Side-chain swaps in a nanobody against an MBL fold hydrolase

This site on an MBL fold hydrolase from unclassified Flavobacteriales poses a mixed chemical problem. A helix presents isoleucine and tyrosine side chains, while nearby loops combine proline and aromatic rings with charged groups, mostly acidic. A binder has to cover nonpolar surface without stripping water from polar groups and leaving them unpaired.

Target sequence: MMKIKSFTFNPFQENTYIIYNSKKECLIIDPGCYTNEEEKKLYDFVKKNKLNPIKIINTHCHIDHILGNQFVSKTWKIDLHIHINEIEQLNNSENIAKIYGLDEYKPSPKPTHFIRENQKIQLGSYNFKILFTPGHSPGHICLYNEVDNFIISGDVIFKNSIGRTDLPGGDYNTLINSITEKILPINESLKIYAGHGPSTILKDEKETNPFLK

Starting nanobody (VHH): EVQVVESGGGLVQPGGSLRLSCAASGFTPGYRPFLYAWYRQAPGNQHERVAIIFKSGFTFYRDSVKGRFTISRDNAKNTGYLQMNSLKSEDTAVYYCATVGVQPGPKSKLGEYWGQGTQVTVSS

Predicted complex (target, then binder):
């Protein structure tokens, strides 16, 4: 039985996800813990539940989604996986942190693995299909589990909104195409766990999301 | 073009109060600054950050001003504020407001935008 835990961290109110199986293996997705208190919250959850983290995955490398990469990497000795088109943003992360006044930012480790479109990521007997969904950022990916019909969507689609495209590397038409070609064809009962804000359901977003009409 | 304008500086006695304002304009309509930060610079010193507030409401303060200064923002007016209480002679400086956002245009650019500064002088 697979479980999903979310934490909302940092001044950008970013959602960090821990996905874990009955064997206590877990994926840590977009760790945004920034303060010592936030790091402790993540640490305590993993230890209390006796979880064994196996990978760090970033849906994309905007600063709010990577603030905790070093903490997680050093604490559990696990490696960072990203799409290669996020490398430039990751390498610029110290400059971005400085602009945002994030003086306590611990620089992310370099990735050791590059995630590709349609790659499958395993968590025991569970599989996640990688969807390549650029537009919010040039290398944005989603993790889609077909069996349980849910997606870790990062900053592609939100309840009644979509990801912004006005930051460097963003493109509105690219994001709309990603949503139309990769997300909208999925089974409408799809549960969407977004990078910010509440979870939603694809059927609801098709009916009410102003950016999808 | 993004513009940042400080106001509210002046001369005040030790123990007094001042409220600084930081008006930001020129962002795309409907967009708000990601943050307001107040820096200060006394003669011969480098800029030091005094306080910062994010759109989420998170704040951070320099230890030397904690409990005496309060940063806030009014998103409807695109204005940041620094309430300075219990002022000391060592608070004398030019105070600068900085904000972060994306300048509208054909090529978006994340940038830090600074005002011209406002003088705060604490003396008896």

The structures and binding outcomes here are computed rather than measured. Numbering runs sequentially along each chain, not by an antibody scheme. Every swap is in the binder, and each trial is compared with the template, the best design so far. Swaps carry forward only when their variant becomes the template.

Trial 1 pairs F54S and F60G in CDR2. F54 rests on target P11 and L102, and F60 on target P11 and Y34. Compared with the template, this binder shows a large loss of predicted affinity. It has no reliable pose to inspect. Removing aromatic surface is a plausible cause, though the swaps cannot be judged separately.

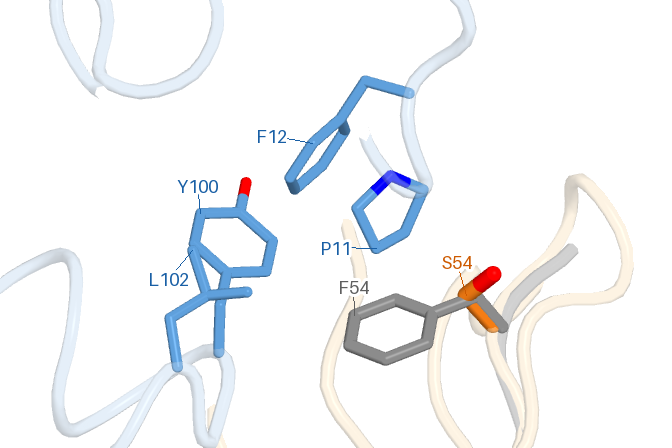
F54S laid onto the template's pose, with the old side chain gray, the new one orange, and target P11, F12, Y100 and L102 blue. These views use one predicted model apiece and draw its polar contacts as dashes; only those that persist from model to model count as bonds in the text.

Trial 2 combines S56M in CDR2 with L110Y in CDR3. S56 hydrogen-bonds to the target's P11 backbone and touches its Q13, while L110 lies against target Y100. I'd call the pair a heavy loser for predicted binding. The binder's placement is uncertain. Losing the serine hydroxyl or adding bulk at either position could be responsible.

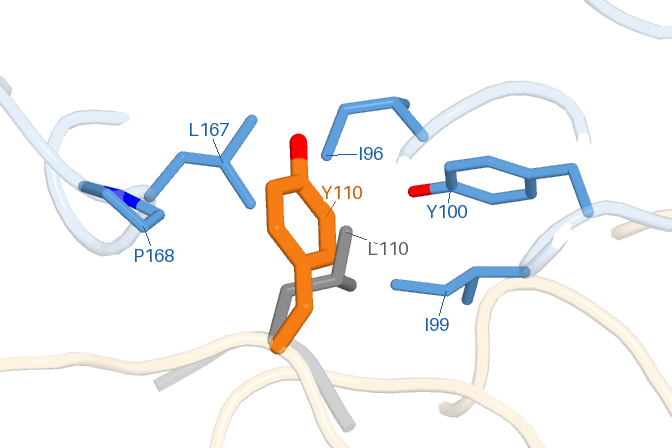
L110Y with target I96, I99, Y100, L167 and P168.

Trial 3 makes F34L in CDR1 and V102A in CDR3, where the old residues meet target Y100 and D166, respectively. With these swaps, predicted affinity falls. No dependable pose emerges, but both side chains shrink, so either may leave some target surface uncovered.

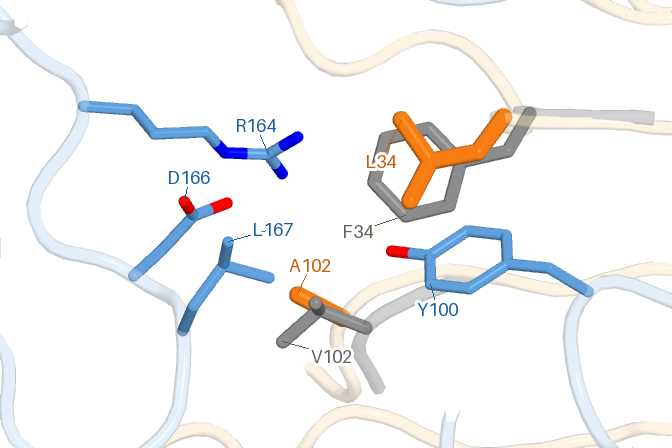
F34L and V102A with target Y100, R164, D166 and L167.

Trial 4 is F58W, at a CDR2 position that leans on target N10 and P11. This variant's modelled binding is stronger than the template's, and it becomes the new template. W58 keeps those neighbors and also reaches target T35. The larger indole ring probably spans more of the loop surface than a phenyl ring can.

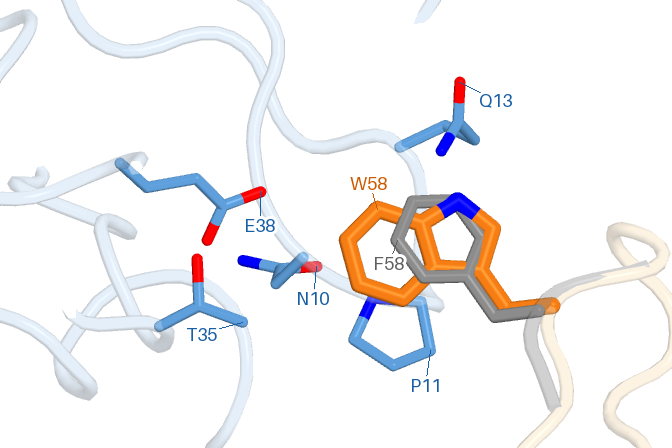
F58W with target N10, P11, Q13, T35 and E38.

Trial 5, L110M, replaces the leucine now seated against I99 and Y100 of the target helix. Predicted binding after the swap is much weaker. There is no trustworthy pose to explain it. Methionine is also nonpolar, so the result suggests that leucine's branched, less flexible shape matters here.

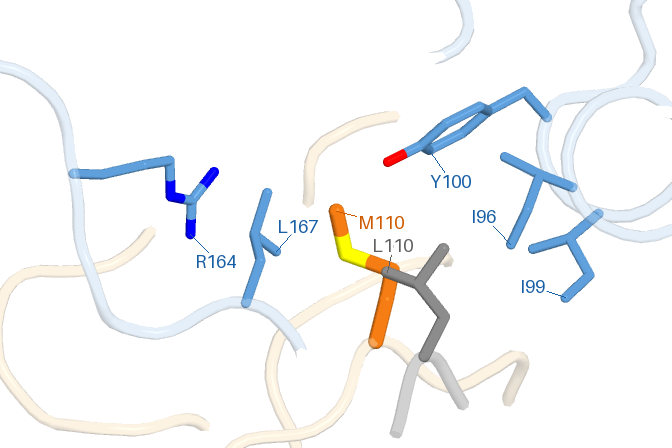
L110M with target I96, I99, Y100, R164 and L167.

Trial 6 makes S108K in CDR3, where the serine only grazes target D166, L167 and P168. With lysine introduced, computed affinity rises, and the swap joins the template. K108 hydrogen-bonds to the backbone of target T165 and G170 and lies along D166 and L167. Its length likely brings an amino group to carbonyls beyond serine's reach. Binder F34 also trades target F12 for R164 and L167, while binder F54 picks up F12.

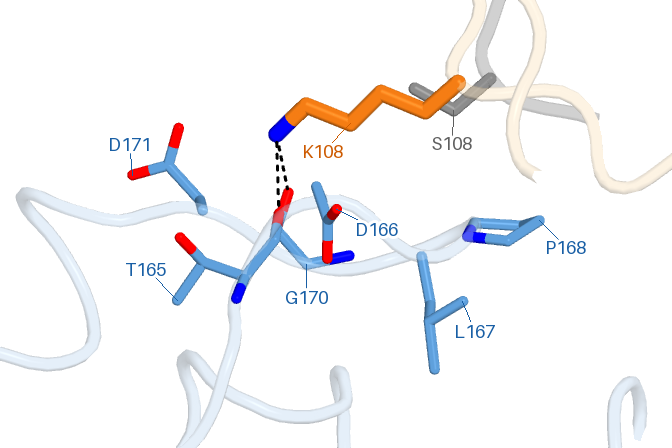
S108K with target T165, D166, L167, P168, G170 and D171.

Trial 7, S56A, changes the serine that bonds to the target's P11 backbone and touches its Q13. Relative to the template, the binder shows a loss of predicted affinity. A56 still meets Q13 but lacks the hydrogen bond, which is the likely cost. The contact shifts just seen at binder F34 and F54 also reverse.

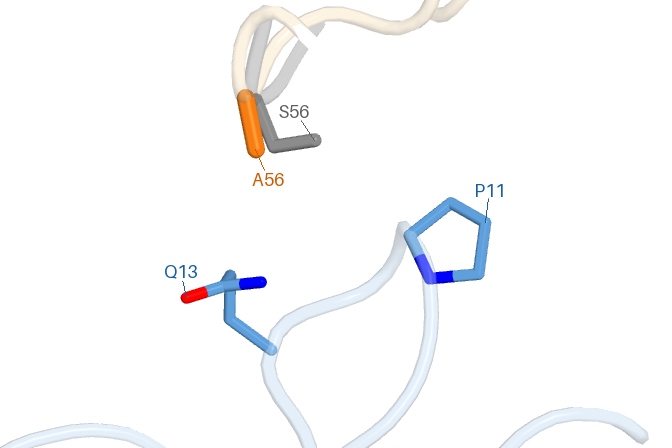
S56A with target P11 and Q13.

Trial 8 combines F60K in CDR2 with E112I in CDR3. F60 by now has no consistent target partner, and E112 just brushes target I99. I'd call the pair a winner for predicted binding, and both enter the template. K60 forms a salt bridge with target E104, and I112 settles against I99. Binder W58 also exchanges target N10 for Y34. Charge pairing, added nonpolar contact or both could account for the gain.

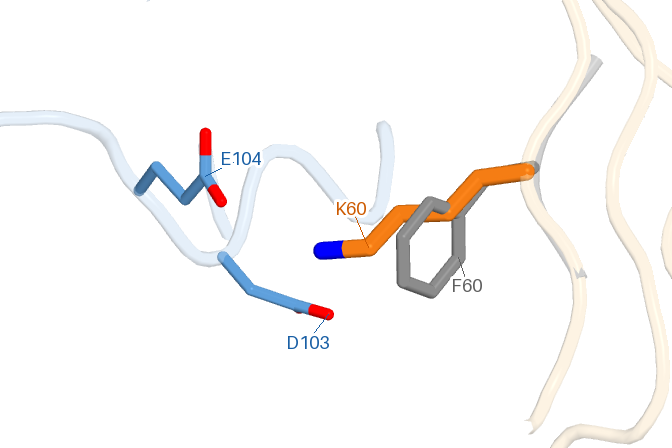
F60K with target D103 and E104.

Trial 9 is Y31L, at a CDR1 tyrosine lying against target R164 and D166. With leucine, expected affinity stays about where it was, so the template keeps Y31. L31 makes only faint contact with D166, which suggests that the ring's packing contributes little.

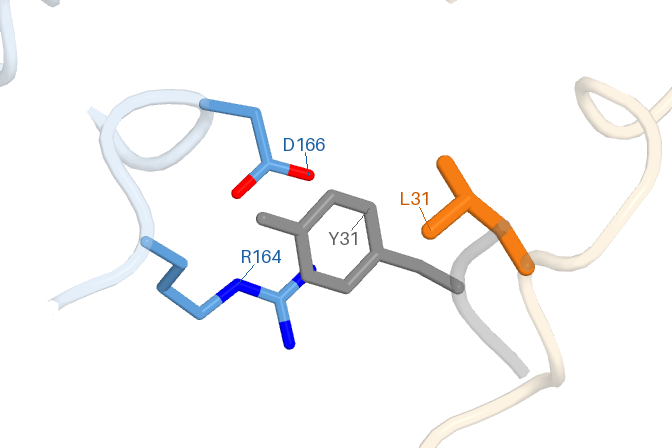
Y31L with target R164 and D166.

Trial 10, V100I, adds a carbon to the CDR3 valine that touches target I99 and Y100. This variant's modelled binding is far weaker than the template's. I100 keeps the same partners, but binder L110 loses target I96 and I99 and meets P168 instead. The extra bulk may disturb neighboring packing on the helix.

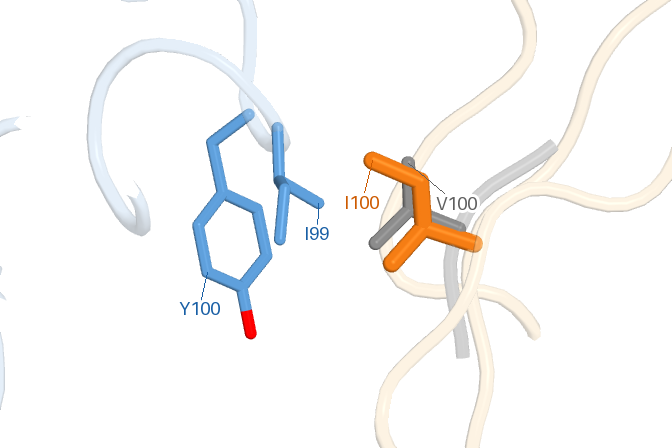
V100I with target I99 and Y100.

Trial 11 joins F54L with L110Y. F54 covers target P11 and F12, and L110 covers target I96, I99 and Y100. Binding after these swaps is predicted to be much weaker. L54 retains only F12, and Y110 gives up Y100 for target P168. Binder R49, in the framework, also loses its hydrogen bond to the target's G101 backbone. Either swap could be upsetting the fit; L110Y is never tried alone.

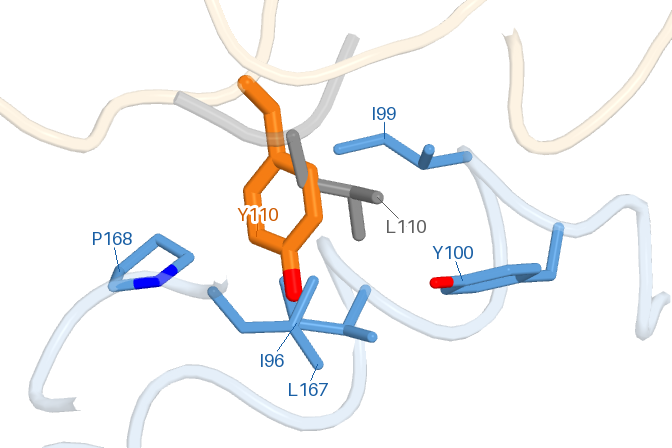
L110Y with target I96, I99, Y100, L167 and P168.

Trial 12 makes K60R and P104A. K60 pairs with target E104, while binder P104 in CDR3 has no lasting target contact. With both introduced, predicted affinity rises, and the variant becomes the template. R60 keeps the salt bridge, A104 finds no regular partner, and binder K108 loses its bond to target T165. These contacts do not explain the gain, which might reflect arginine's broader charged group or a change in CDR3 flexibility.

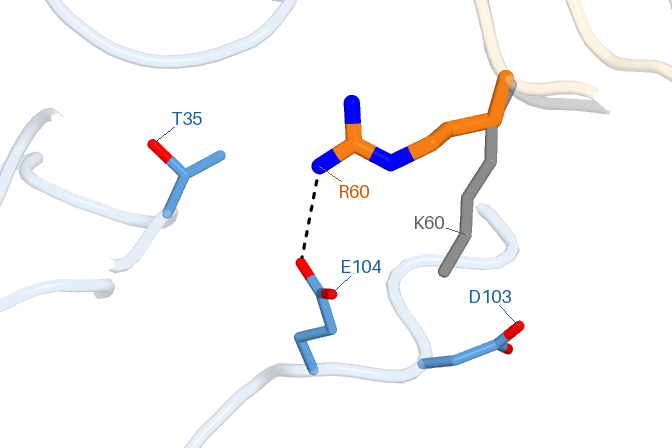
K60R with target T35, D103 and E104.

Trial 13, L35M, alters a CDR1 leucine that presses on target Y100. Against the template, this binder shows a loss of computed affinity. M35 only skims target I99 and Y100, while binder T28 loses target D166 and binder F34 loses target R164. The unbranched chain probably sits less snugly and may shift the rest of CDR1.

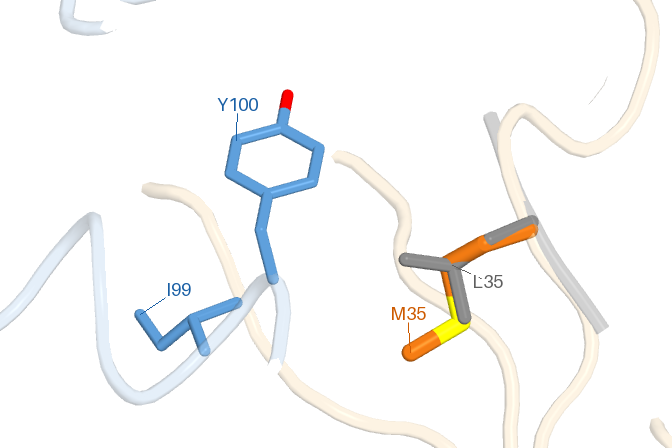
L35M with target I99 and Y100.

Trial 14, S56T, returns to the serine at the target's P11 backbone and Q13. I'd call it roughly neutral for predicted binding, and the template retains S56. T56 preserves the hydrogen bond and adds packing on target P11 and F12. Together with S56A, this points to the hydroxyl as the useful feature. Binder K55 also comes near target R164, and the like charges may offset the added packing.

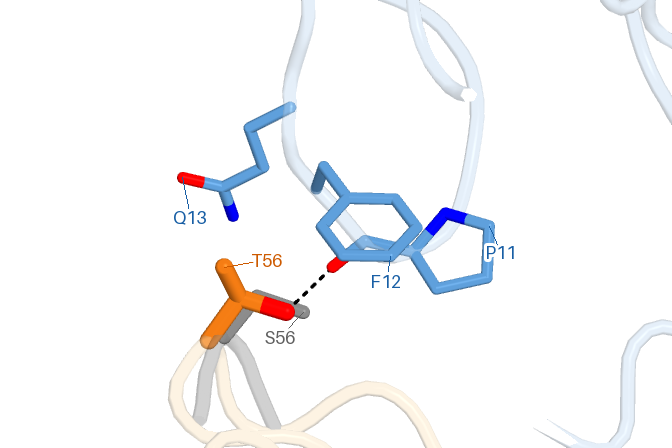
S56T with target P11, F12 and Q13.

Trial 15 combines F34Y and R60M. F34 sits among target F12, Y100, R164 and L167, and R60 pairs with target E104. With these swaps, modelled affinity falls sharply. The new tyrosine hydrogen-bonds to R164 but loses F12 and L167, and M60 holds no contact. Binder T28 and V102 also part from target D166. A poorly accommodated hydroxyl, the missing salt bridge or both may be responsible.

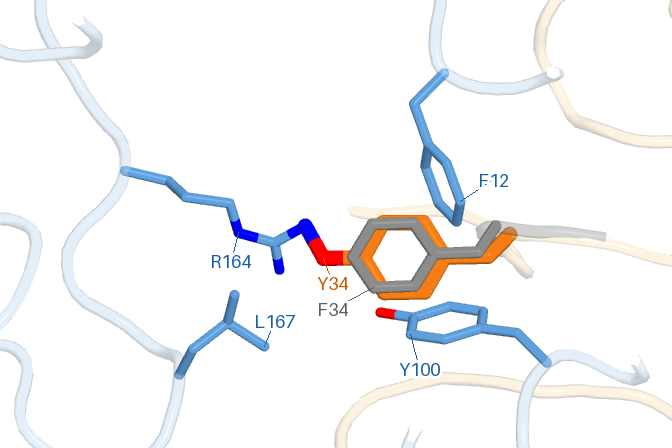
F34Y with target F12, Y100, R164 and L167.

Trial 16 is V102P, at the CDR3 valine resting on target D166 and L167. This variant's predicted binding is weaker than the template's. P102 keeps D166 but loses L167, and binder T28 no longer packs against D166. Proline's ring may cover this loop less well or restrict the CDR3 backbone unfavorably.

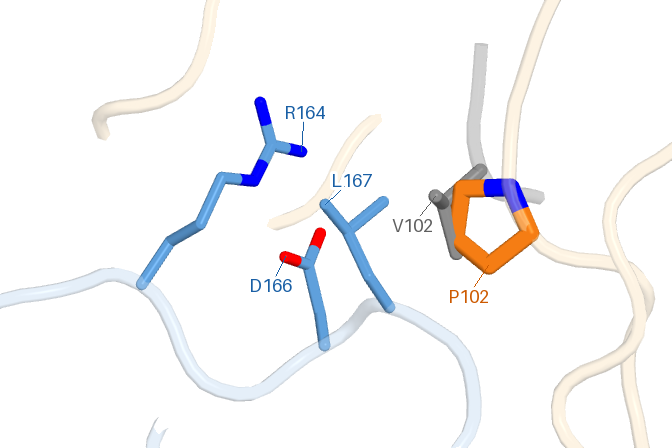
V102P with target R164, D166 and L167.

The best design overall is the template from trial 12, with far better predicted binding than the start. It differs from the start by F58W, F60R, P104A, S108K and E112I.

Final sequence: EVQVVESGGGLVQPGGSLRLSCAASGFTPGYRPFLYAWYRQAPGNQHERVAIIFKSGWTRYRDSVKGRFTISRDNAKNTGYLQMNSLKSEDTAVYYCATVGVQAGPKKKLGIYWGQGTQVTVSS

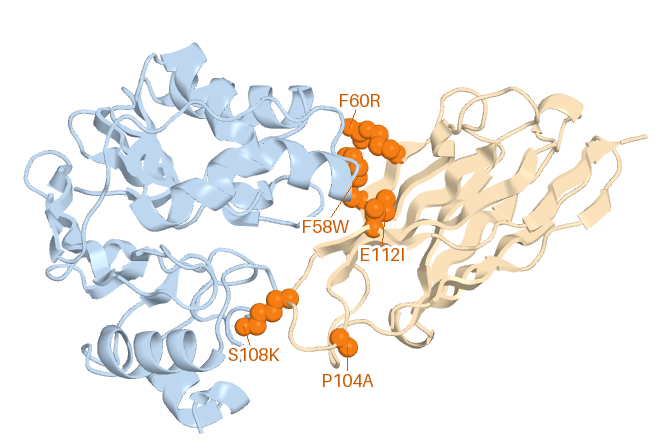
The final complex, with the target pale blue, the binder pale orange, and side chains that differ from the start as orange spheres.

At the target helix around I99 and Y100, the predictions favor closely fitted, branched nonpolar side chains: binder L35, V100 and L110. Even conservative replacements are best avoided, namely methionine for either leucine or isoleucine for the valine. They also favor keeping binder F34 and F54 against the nearby nonpolar groups, although that evidence comes only from paired swaps.

On the target loops, the predictions favor a small hydroxyl-bearing residue at binder position 56 for the P11 backbone, tryptophan at 58, valine over proline at 102, and lysine at 108 to reach the backbone around target G170. A positive side chain at binder position 60 appears to suit target E104, though its effect is never separated from accompanying swaps. Binder position 31 tolerates leucine. Extra size is favored where it reaches new partners on the loops, as at binder positions 58 and 108, and disfavored where it disturbs the existing fit on the helix.